Q: What is the starting design, and how does it sit on its target?

A: The target is a thioredoxin family protein from Pseudomonas qingdaonensis, and the binder is a nanobody, a single antibody domain that binds mainly through three loops, CDR1 to CDR3. Residues are numbered sequentially along each chain shown.

Target sequence: VSAWQTVNTPAALDGLLAEARAAGQPLLLDWYADWCISCKVIKHDVLGDPAVQAQLQGYRLVRFDITESNAEQRALLDRYQLFGPPGFLVFAANGSEKTDSRVIGEVKAGEFAEHLARIRSEVGL

Starting design: EVQLQESGGGLVQAGGSLRLSCAASGSISIIYMAGWYRQAPGKQREVVAVIYEGDYTEYVDSVKGRFTISRDNAKNTVYLQMNSLKPEDTAVYYCNVQTRRIGAKSEWGKGTLVTVSS

A model of the two together, with the target as the first chain:
Amino acid sequence: VSAWQTVNTPAALDGLLAEARAAGQPLLLDWYADWCISCKVIKHDVLGDPAVQAQLQGYRLVRFDITESNAEQRALLDRYQLFGPPGFLVFAANGSEKTDSRVIGEVKAGEFAEHLARIRSEVGL
Amino acid sequence: EVQLQESGGGLVQAGGSLRLSCAASGSISIIYMAGWYRQAPGKQREVVAVIYEGDYTEYVDSVKGRFTISRDNAKNTVYLQMNSLKPEDTAVYYCNVQTRRIGAKSEWGKGTLVTVSS
Repeated sequence: VSAWQTVNTPAALDGLLAEARAAGQPLLLDWYADWCISCKVIKHDVLGDPAVQAQLQGYRLVRFDITESNAEQRALLDRYQLFGPPGFLVFAANGSEKTDSRVIGEVKAGEFAEHLARIRSEVGL
Repeated sequence: EVQLQESGGGLVQAGGSLRLSCAASGSISIIYMAGWYRQAPGKQREVVAVIYEGDYTEYVDSVKGRFTISRDNAKNTVYLQMNSLKPEDTAVYYCNVQTRRIGAKSEWGKGTLVTVSS
């Protein structure tokens, strides 16, 4: 069963990224907010899909909760050049983000599973 | 490749209105999501409004009830209707659009200047 760890501060996120890098574990970062309808659709229809669940194996799964939309959280989005949720960022086992592998918007389960399958070896899985 | 052109800025007195346009051209089938941002001199760029799939919208608190983001998929254009303008709304306004979900990346235009005089 895939377990998501939720954080809402840049410091907490940076800590989890450092831990994953030290462990040689790739990390999947989910940008989430309670006000984001597409995020709820993804959580229920995409992340629960068996093909997607199979592809999530091996990743550190981190959710950044931006519901508050405070200045610190907005600055972090600007650092990553993101609007806001929904979005998935992929970090390889060496800690580097694969910026060409981002998924933004309401992706479908089949597309997401295929995407994760395509990048699996590149991230160290 | 997608190119963005913002327009509609200018000088306006407090209480006035402006409508900003963001035309997207290039290899586009649809705009899935879009946002307007602004940057005042000496300040960080901040989000103003976002329109998501399904036409759900979100606004920063300082503009709620005064600004409205909208999208016209037939013209690949995003709008920001700005009413009841205040001097603190003075900034360069930028749009950004998302035209693909997998391998998405953002491009920023040059922006359009809005100056609100007191």

In the modelled complex, the binder's M33 (CDR1), Y37 (framework), N96 and Q98 (both CDR3) gather around the target's F83, and Q98 also reaches I104. In CDR2, Y52 and Y56 lie against the target's W35, while the E53 side chain hydrogen-bonds to the backbone of E106. In CDR3, R101 bonds with the backbone of I104 and E106, and I102 rests among V103, V107 and H115. The structures here are predicted, and every effect on binding is likewise computed, from how a structure prediction model scored the interface, not measured.

Q: The first variant carries M33I in CDR1 and Y56S in CDR2. M33 touches the target's F83, and Y56 lies against W35. What happens when both change?

A: The pair is predicted to impair binding strongly, so the starting design remains the current lead. The model gives no reliable placement for either new side chain. Serine is small and polar, so it probably offers W35 much less than tyrosine does, but the two changes are not separated.

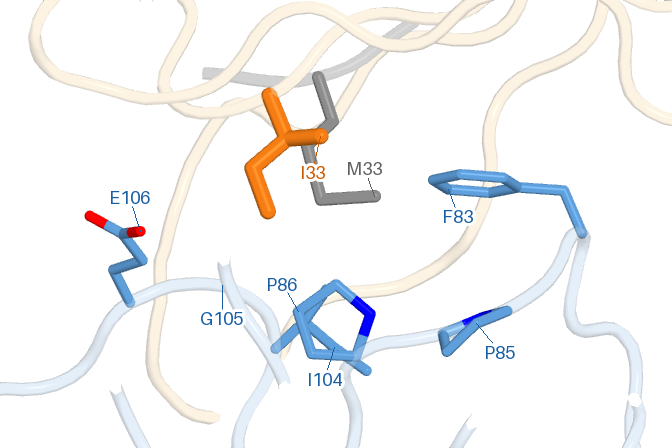
Close-up of M33I near the target's F83, P85, P86, I104, G105 and E106, with the old side chain gray, the new one orange and the target's residues blue. These views use one predicted model apiece and draw its polar contacts as dashes; the discussion ignores those that don't recur across predictions.

Q: What if M33I stays but position 56 becomes greasy instead, as Y56I? The residues replaced are the same two, facing F83 and W35.

A: This variant is expected to reduce affinity, though less severely than the serine version, and the current lead stands. The new contacts are again too uncertain to read. Isoleucine may suit the neighborhood of W35 better than serine because it is nonpolar, but the pair as a whole still falls short.

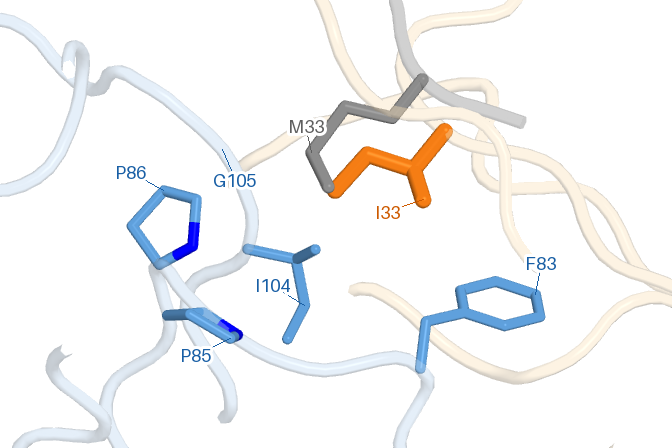
Close-up of M33I, here combined with Y56I, near the target's F83, P85, P86, I104 and G105.

Q: R100, in CDR3, only grazes the target's I104. What does R100S do?

A: Binding is predicted to stay about the same, and the current lead is kept. S100 makes no lasting contact with the target, while the binder's Y52 gains one with P85. Since R100 contributes little contact to begin with, trimming it probably costs little.

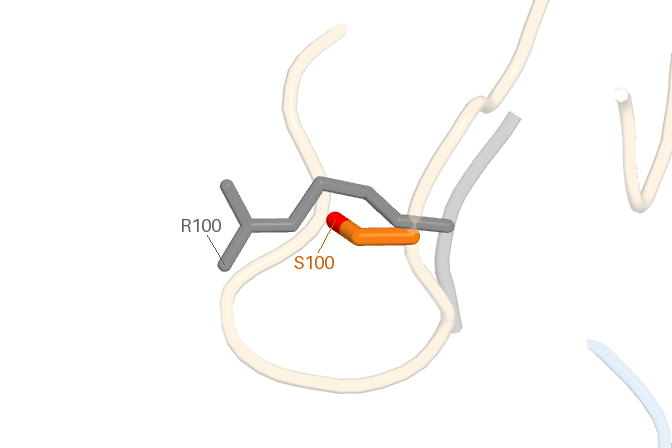
Close-up of R100S, with no target residue close enough to be drawn.

Q: Two CDR3 residues now change together: Q98M and R101Q. Q98 touches F83 and I104; R101 lies on I104, shares a backbone-to-backbone hydrogen bond with it, and bonds through its side chain to the backbone of E106. Can they be replaced?

A: The variant is predicted to impair binding, so the current lead does not move. The predicted pose is too unsure to show what M98 and Q101 touch. Glutamine is shorter than arginine and carries no charge, which may weaken the hold near E106, but M98 could share the blame.

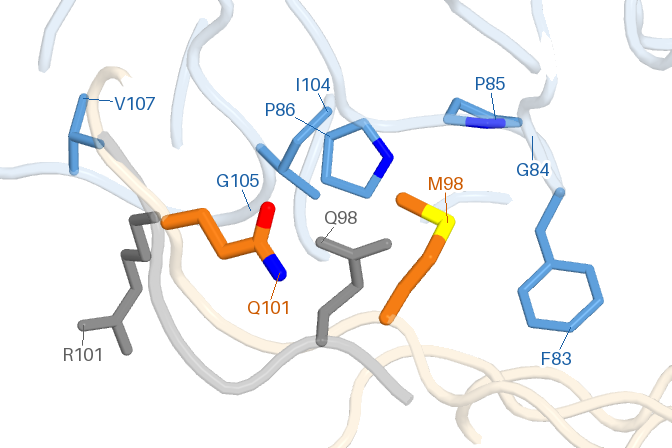
Close-up of Q98M and R101Q near the target's F83, G84, P85, P86, I104, G105 and V107.

Q: Further along the same loop, R100Y and G103T are tried together. R100 grazes I104, and G103 forms a backbone-to-backbone hydrogen bond with the target's R102. How does the variant fare?

A: It is expected to reduce affinity, and the current lead is retained. Neither new residue can be placed with confidence. Threonine adds bulk where glycine has no side chain, which may disturb the contact with R102, although the tyrosine arrives at the same time.

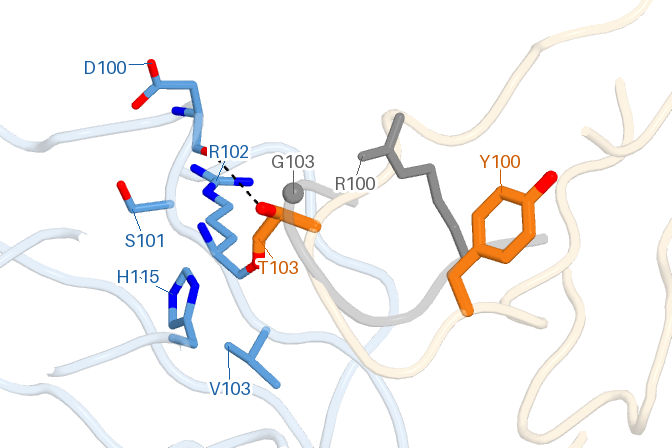
Close-up of R100Y and G103T near the target's D100, S101, R102, V103 and H115.

Q: Y52, in CDR2, rests on the target's W35. What if it becomes an acid, Y52D?

A: On its own, this change is predicted to impair binding, leaving the current lead in place. No trustworthy contacts emerge for D52. A charged side chain is probably a poor partner for the large aromatic face of tryptophan.

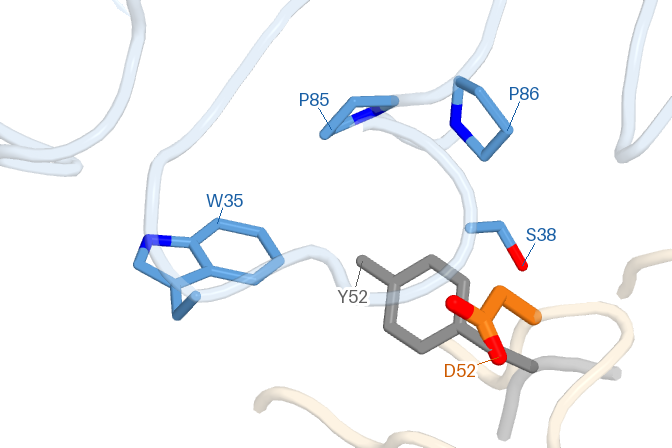
Close-up of Y52D near the target's W35, S38, P85 and P86.

Q: Y56I returns, now with Q98I instead of M33I. Y56 faces W35, and Q98 touches F83 and I104. Does the new combination behave differently?

A: It is predicted to improve binding, and it becomes the current lead, carrying I56 and I98. I98 keeps the contacts with F83 and I104, while I56 now lies against the target's I37. Nonpolar side chains plausibly suit these nonpolar neighbors, though the gain belongs to the pair.

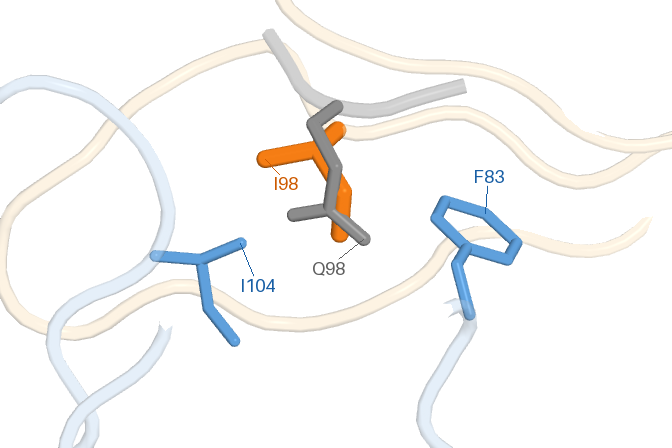
Close-up of Q98I near the target's F83 and I104.

Q: The next variant combines A34L in CDR1 with I102E in CDR3. A34 merely brushes F83, whereas I102 sits against V103, V107 and H115. What follows?

A: Binding is predicted to be strongly impaired, and the current lead holds. The model cannot settle where the new residues go. Placing a negative charge beside two valines is a likely problem, but A34L is never tested apart from it.

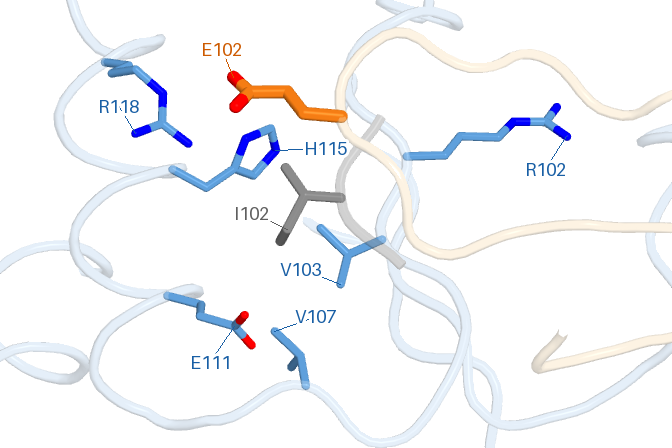
Close-up of I102E, laid onto the earlier design's pose, near the target's R102, V103, V107, E111, H115 and R118.

Q: E53, in CDR2, hydrogen-bonds through its side chain to the backbone of the target's E106, yet its negative charge also sits near that of E106. Would reversing the charge, E53R, help?

A: This single change is expected to reduce affinity greatly, so the current lead is unchanged. R53 has no dependable contacts in the model. The glutamate's hydrogen bond probably matters more than any relief from having two like charges close together.

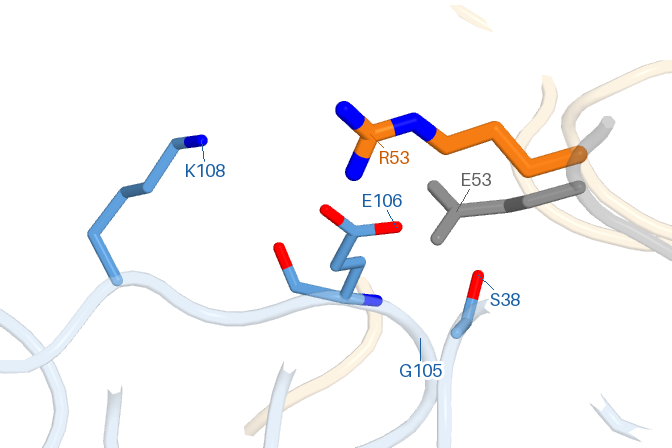
Close-up of E53R, laid onto the earlier design's pose, near the target's S38, G105, E106 and K108.

Q: Three changes come together: G35L in CDR1, with V97F and G103I in CDR3. G35 and V97 hardly meet F83, and G103 bonds backbone to backbone with R102. Is there room for more bulk?

A: The variant is predicted to impair binding strongly, and the current lead survives. None of the three new side chains is placed reliably. All are larger than those they replace, so crowding is a fair suspicion, but the culprit cannot be singled out.

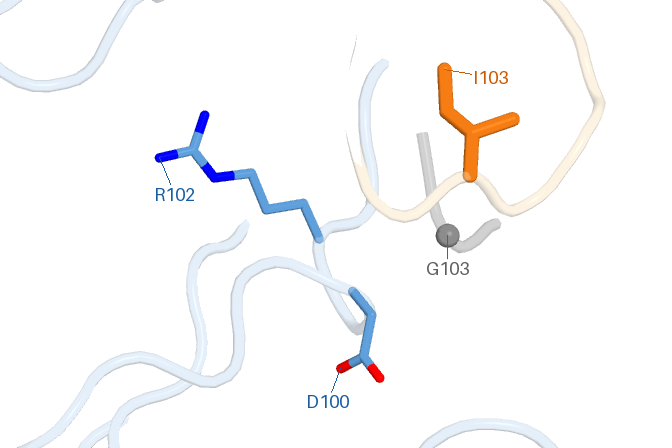
Close-up of G103I, laid onto the earlier design's pose, near the target's D100 and R102.

Q: Another triple has G35W, E53L and N96I. G35 is just within reach of F83, E53 bonds to the backbone of E106, and N96 rests on F83. What is the effect?

A: A large reduction in affinity is expected, and the current lead stays. The resulting interface is too uncertain to interpret. Leucine cannot replace the side-chain hydrogen bond that E53 makes, which may be part of the loss; the other two changes could contribute as well.

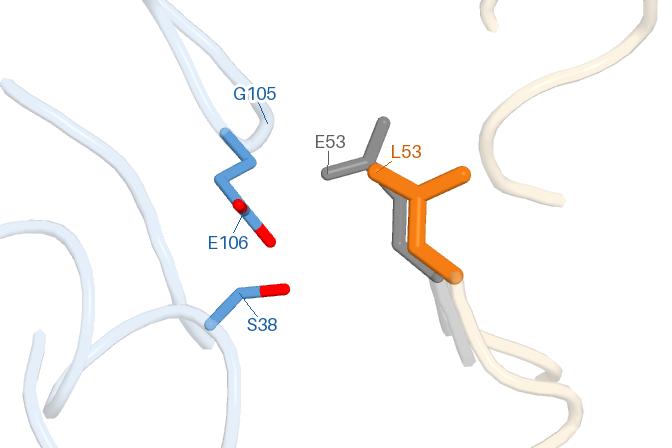
Close-up of E53L, laid onto the earlier design's pose, near the target's S38, G105 and E106.

Q: Perhaps a small polar residue can stand in at 53. This variant pairs E53T with I98L; E53 holds the backbone of E106, and I98 touches F83 and I104. Does it work?

A: It is predicted to impair binding strongly, so the current lead remains. Where T53 and L98 settle is unclear. Threonine is polar but shorter than glutamate, so it may not reach E106, though I98L might also be to blame.

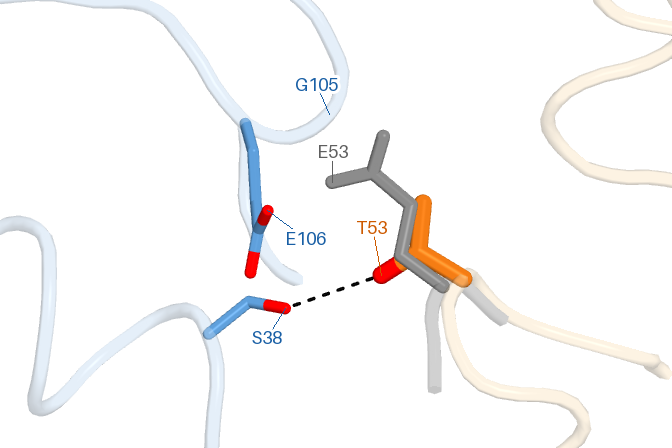
Close-up of E53T near the target's S38, G105 and E106.

Q: G35 has so far changed only in company. What does G35F do alone, at a spot that barely meets F83?

A: It is predicted to impair binding, and the current lead is kept. F35 finds no well-defined position. A large aromatic ring probably does not fit where glycine has no side chain at all, even with an aromatic target residue nearby.

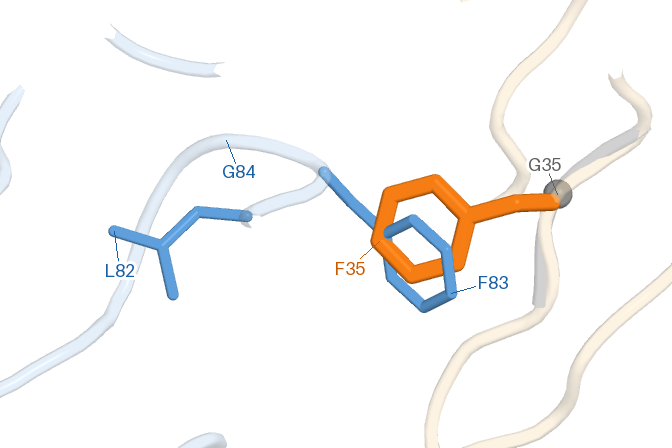
Close-up of G35F, laid onto the earlier design's pose, near the target's L82, F83 and G84.

Q: In the current lead, Y52 touches both W35 and P85. What happens with Y52L, which keeps the position nonpolar but removes the ring?

A: This change alone is predicted to improve binding, and the variant becomes the current lead. L52 stays on W35 and adds F83 and G84, while I102 picks up E111. E53 moves out of close contact with E106, and I56 leaves I37. A compact nonpolar side chain seems to suit the space between W35 and F83.

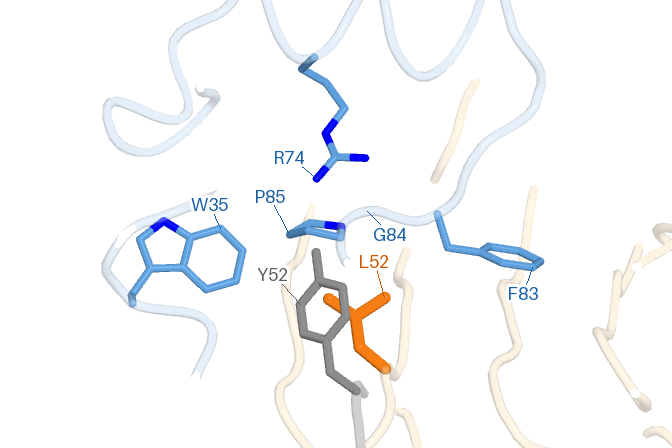
Close-up of Y52L near the target's W35, R74, F83, G84 and P85.

Q: R101 forms a backbone-to-backbone hydrogen bond with I104 and lies along I104, G105 and E106. Can proline take over, as R101P?

A: The variant is expected to reduce affinity, and the current lead stands. P101 retains the backbone bond but loses the side-chain contacts, and E53 comes back near the like charge of E106. The long arginine side chain probably accounts for much of this position's value.

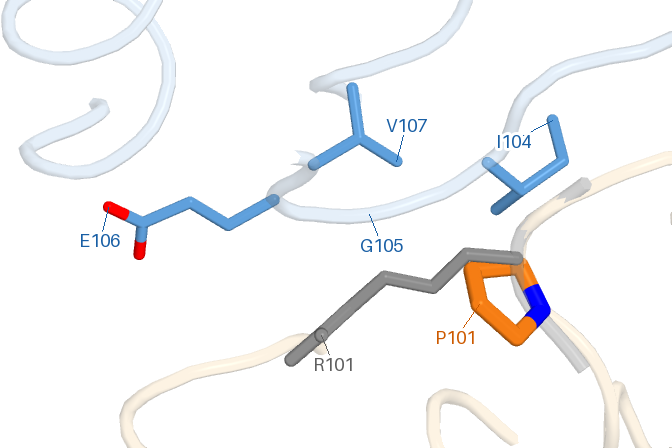
Close-up of R101P near the target's I104, G105, E106 and V107.

Q: A104, near the end of CDR3, touches R102 and I104 and shares a backbone-to-backbone hydrogen bond with R102. What does A104G change?

A: Very little: binding is predicted to be about unchanged, and the current lead is retained. G104 has no lasting contact with the target. The lost contacts alone would suggest a cost, so they do not explain this result.

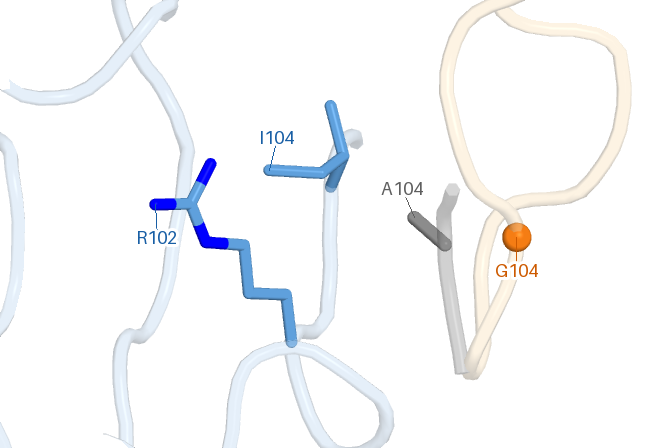
Close-up of A104G near the target's R102 and I104.

Q: Would large aromatics do better at two nonpolar positions? L52W replaces a residue touching W35, F83 and G84; I102W replaces one touching V103, V107, E111 and H115.

A: Together they are predicted to impair binding strongly, and the current lead does not change. The model commits to no clear arrangement for either tryptophan. Both are much bulkier than the residues they replace, so poor fit is likely, at one site or both.

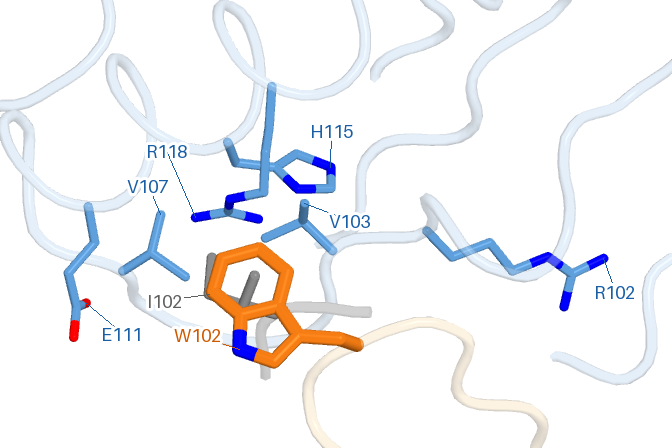
Close-up of I102W near the target's R102, V103, V107, E111, H115 and R118.

Q: Three CDR3 changes now arrive together: I98Q, R100S and A104S. I98 touches F83 and I104, R100 has no steady contact, and A104 meets R102 and I104. What does this more polar loop do?

A: It is predicted to improve binding, and the variant becomes the current lead. Q98 keeps both of its contacts, S100 grazes I104, and S104 comes near T99. Elsewhere, V47 reaches R74, K105 reaches Q81, and the R101 side chain bonds to the backbone of I104, while I102 gives up V107 and E111. Polar side chains may suit the edge of this site, but the gain cannot be assigned to one change.

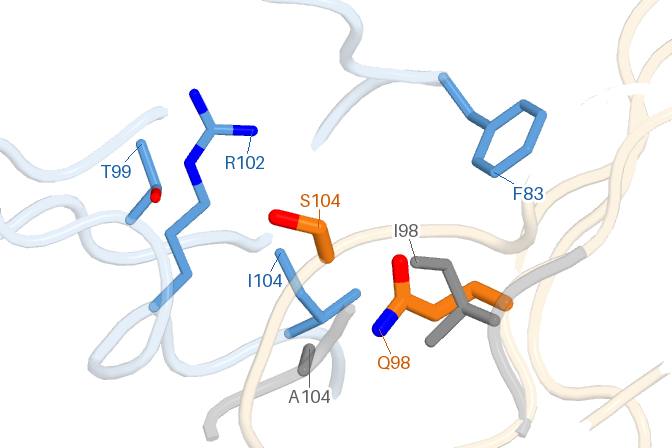
Close-up of I98Q and A104S near the target's F83, T99, R102 and I104.

Q: Which design is the best overall, and how does it sit?

A: It is this last lead, predicted to bind far better than the starting design. It differs from the start by Y52L, Y56I, R100S and A104S; position 98 is glutamine again. I56 now lies against W35, and E58 forms a salt bridge with the target's R74.

Final design: EVQLQESGGGLVQAGGSLRLSCAASGSISIIYMAGWYRQAPGKQREVVAVILEGDITEYVDSVKGRFTISRDNAKNTVYLQMNSLKPEDTAVYYCNVQTSRIGSKSEWGKGTLVTVSS

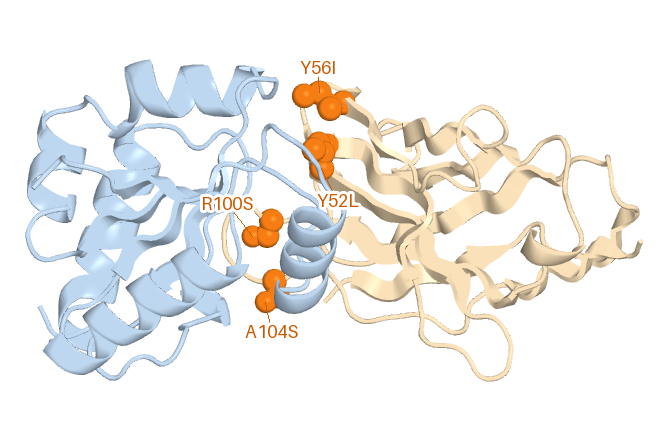
The whole final complex, with the target pale blue, the binder pale orange and the side chains that differ from the start shown as orange spheres.

Q: What does this target want from a binder?

A: The predictions favor a nonpolar center with specific polar anchors around it. At 52, facing W35 and F83, they favor leucine over tyrosine and disfavor aspartate; tryptophan fails there, but only alongside I102W. At 53 they favor glutamate, whose side chain holds the backbone of E106: arginine alone is strongly disfavored, and leucine and threonine fail in combinations. At 101 they favor arginine over proline, with glutamine doubtful because it was tested in a pair.

Position 102 appears to want a medium-sized nonpolar residue such as isoleucine, although glutamate and tryptophan were both tried with other changes. Position 98 accepts glutamine or isoleucine against F83 and I104, while methionine and leucine appear only in failed pairs. At 56, isoleucine belongs to one improved pair and one impaired pair, so its support is less direct. Glycine is best kept at 35, where phenylalanine alone impairs predicted binding, and probably at 103. Positions 100 and 104 look more forgiving, since R100S and A104G each change little alone. Above all, the predictions advise against putting charge on W35, adding bulk at the tight glycines, or giving up the anchors at E53 and R101.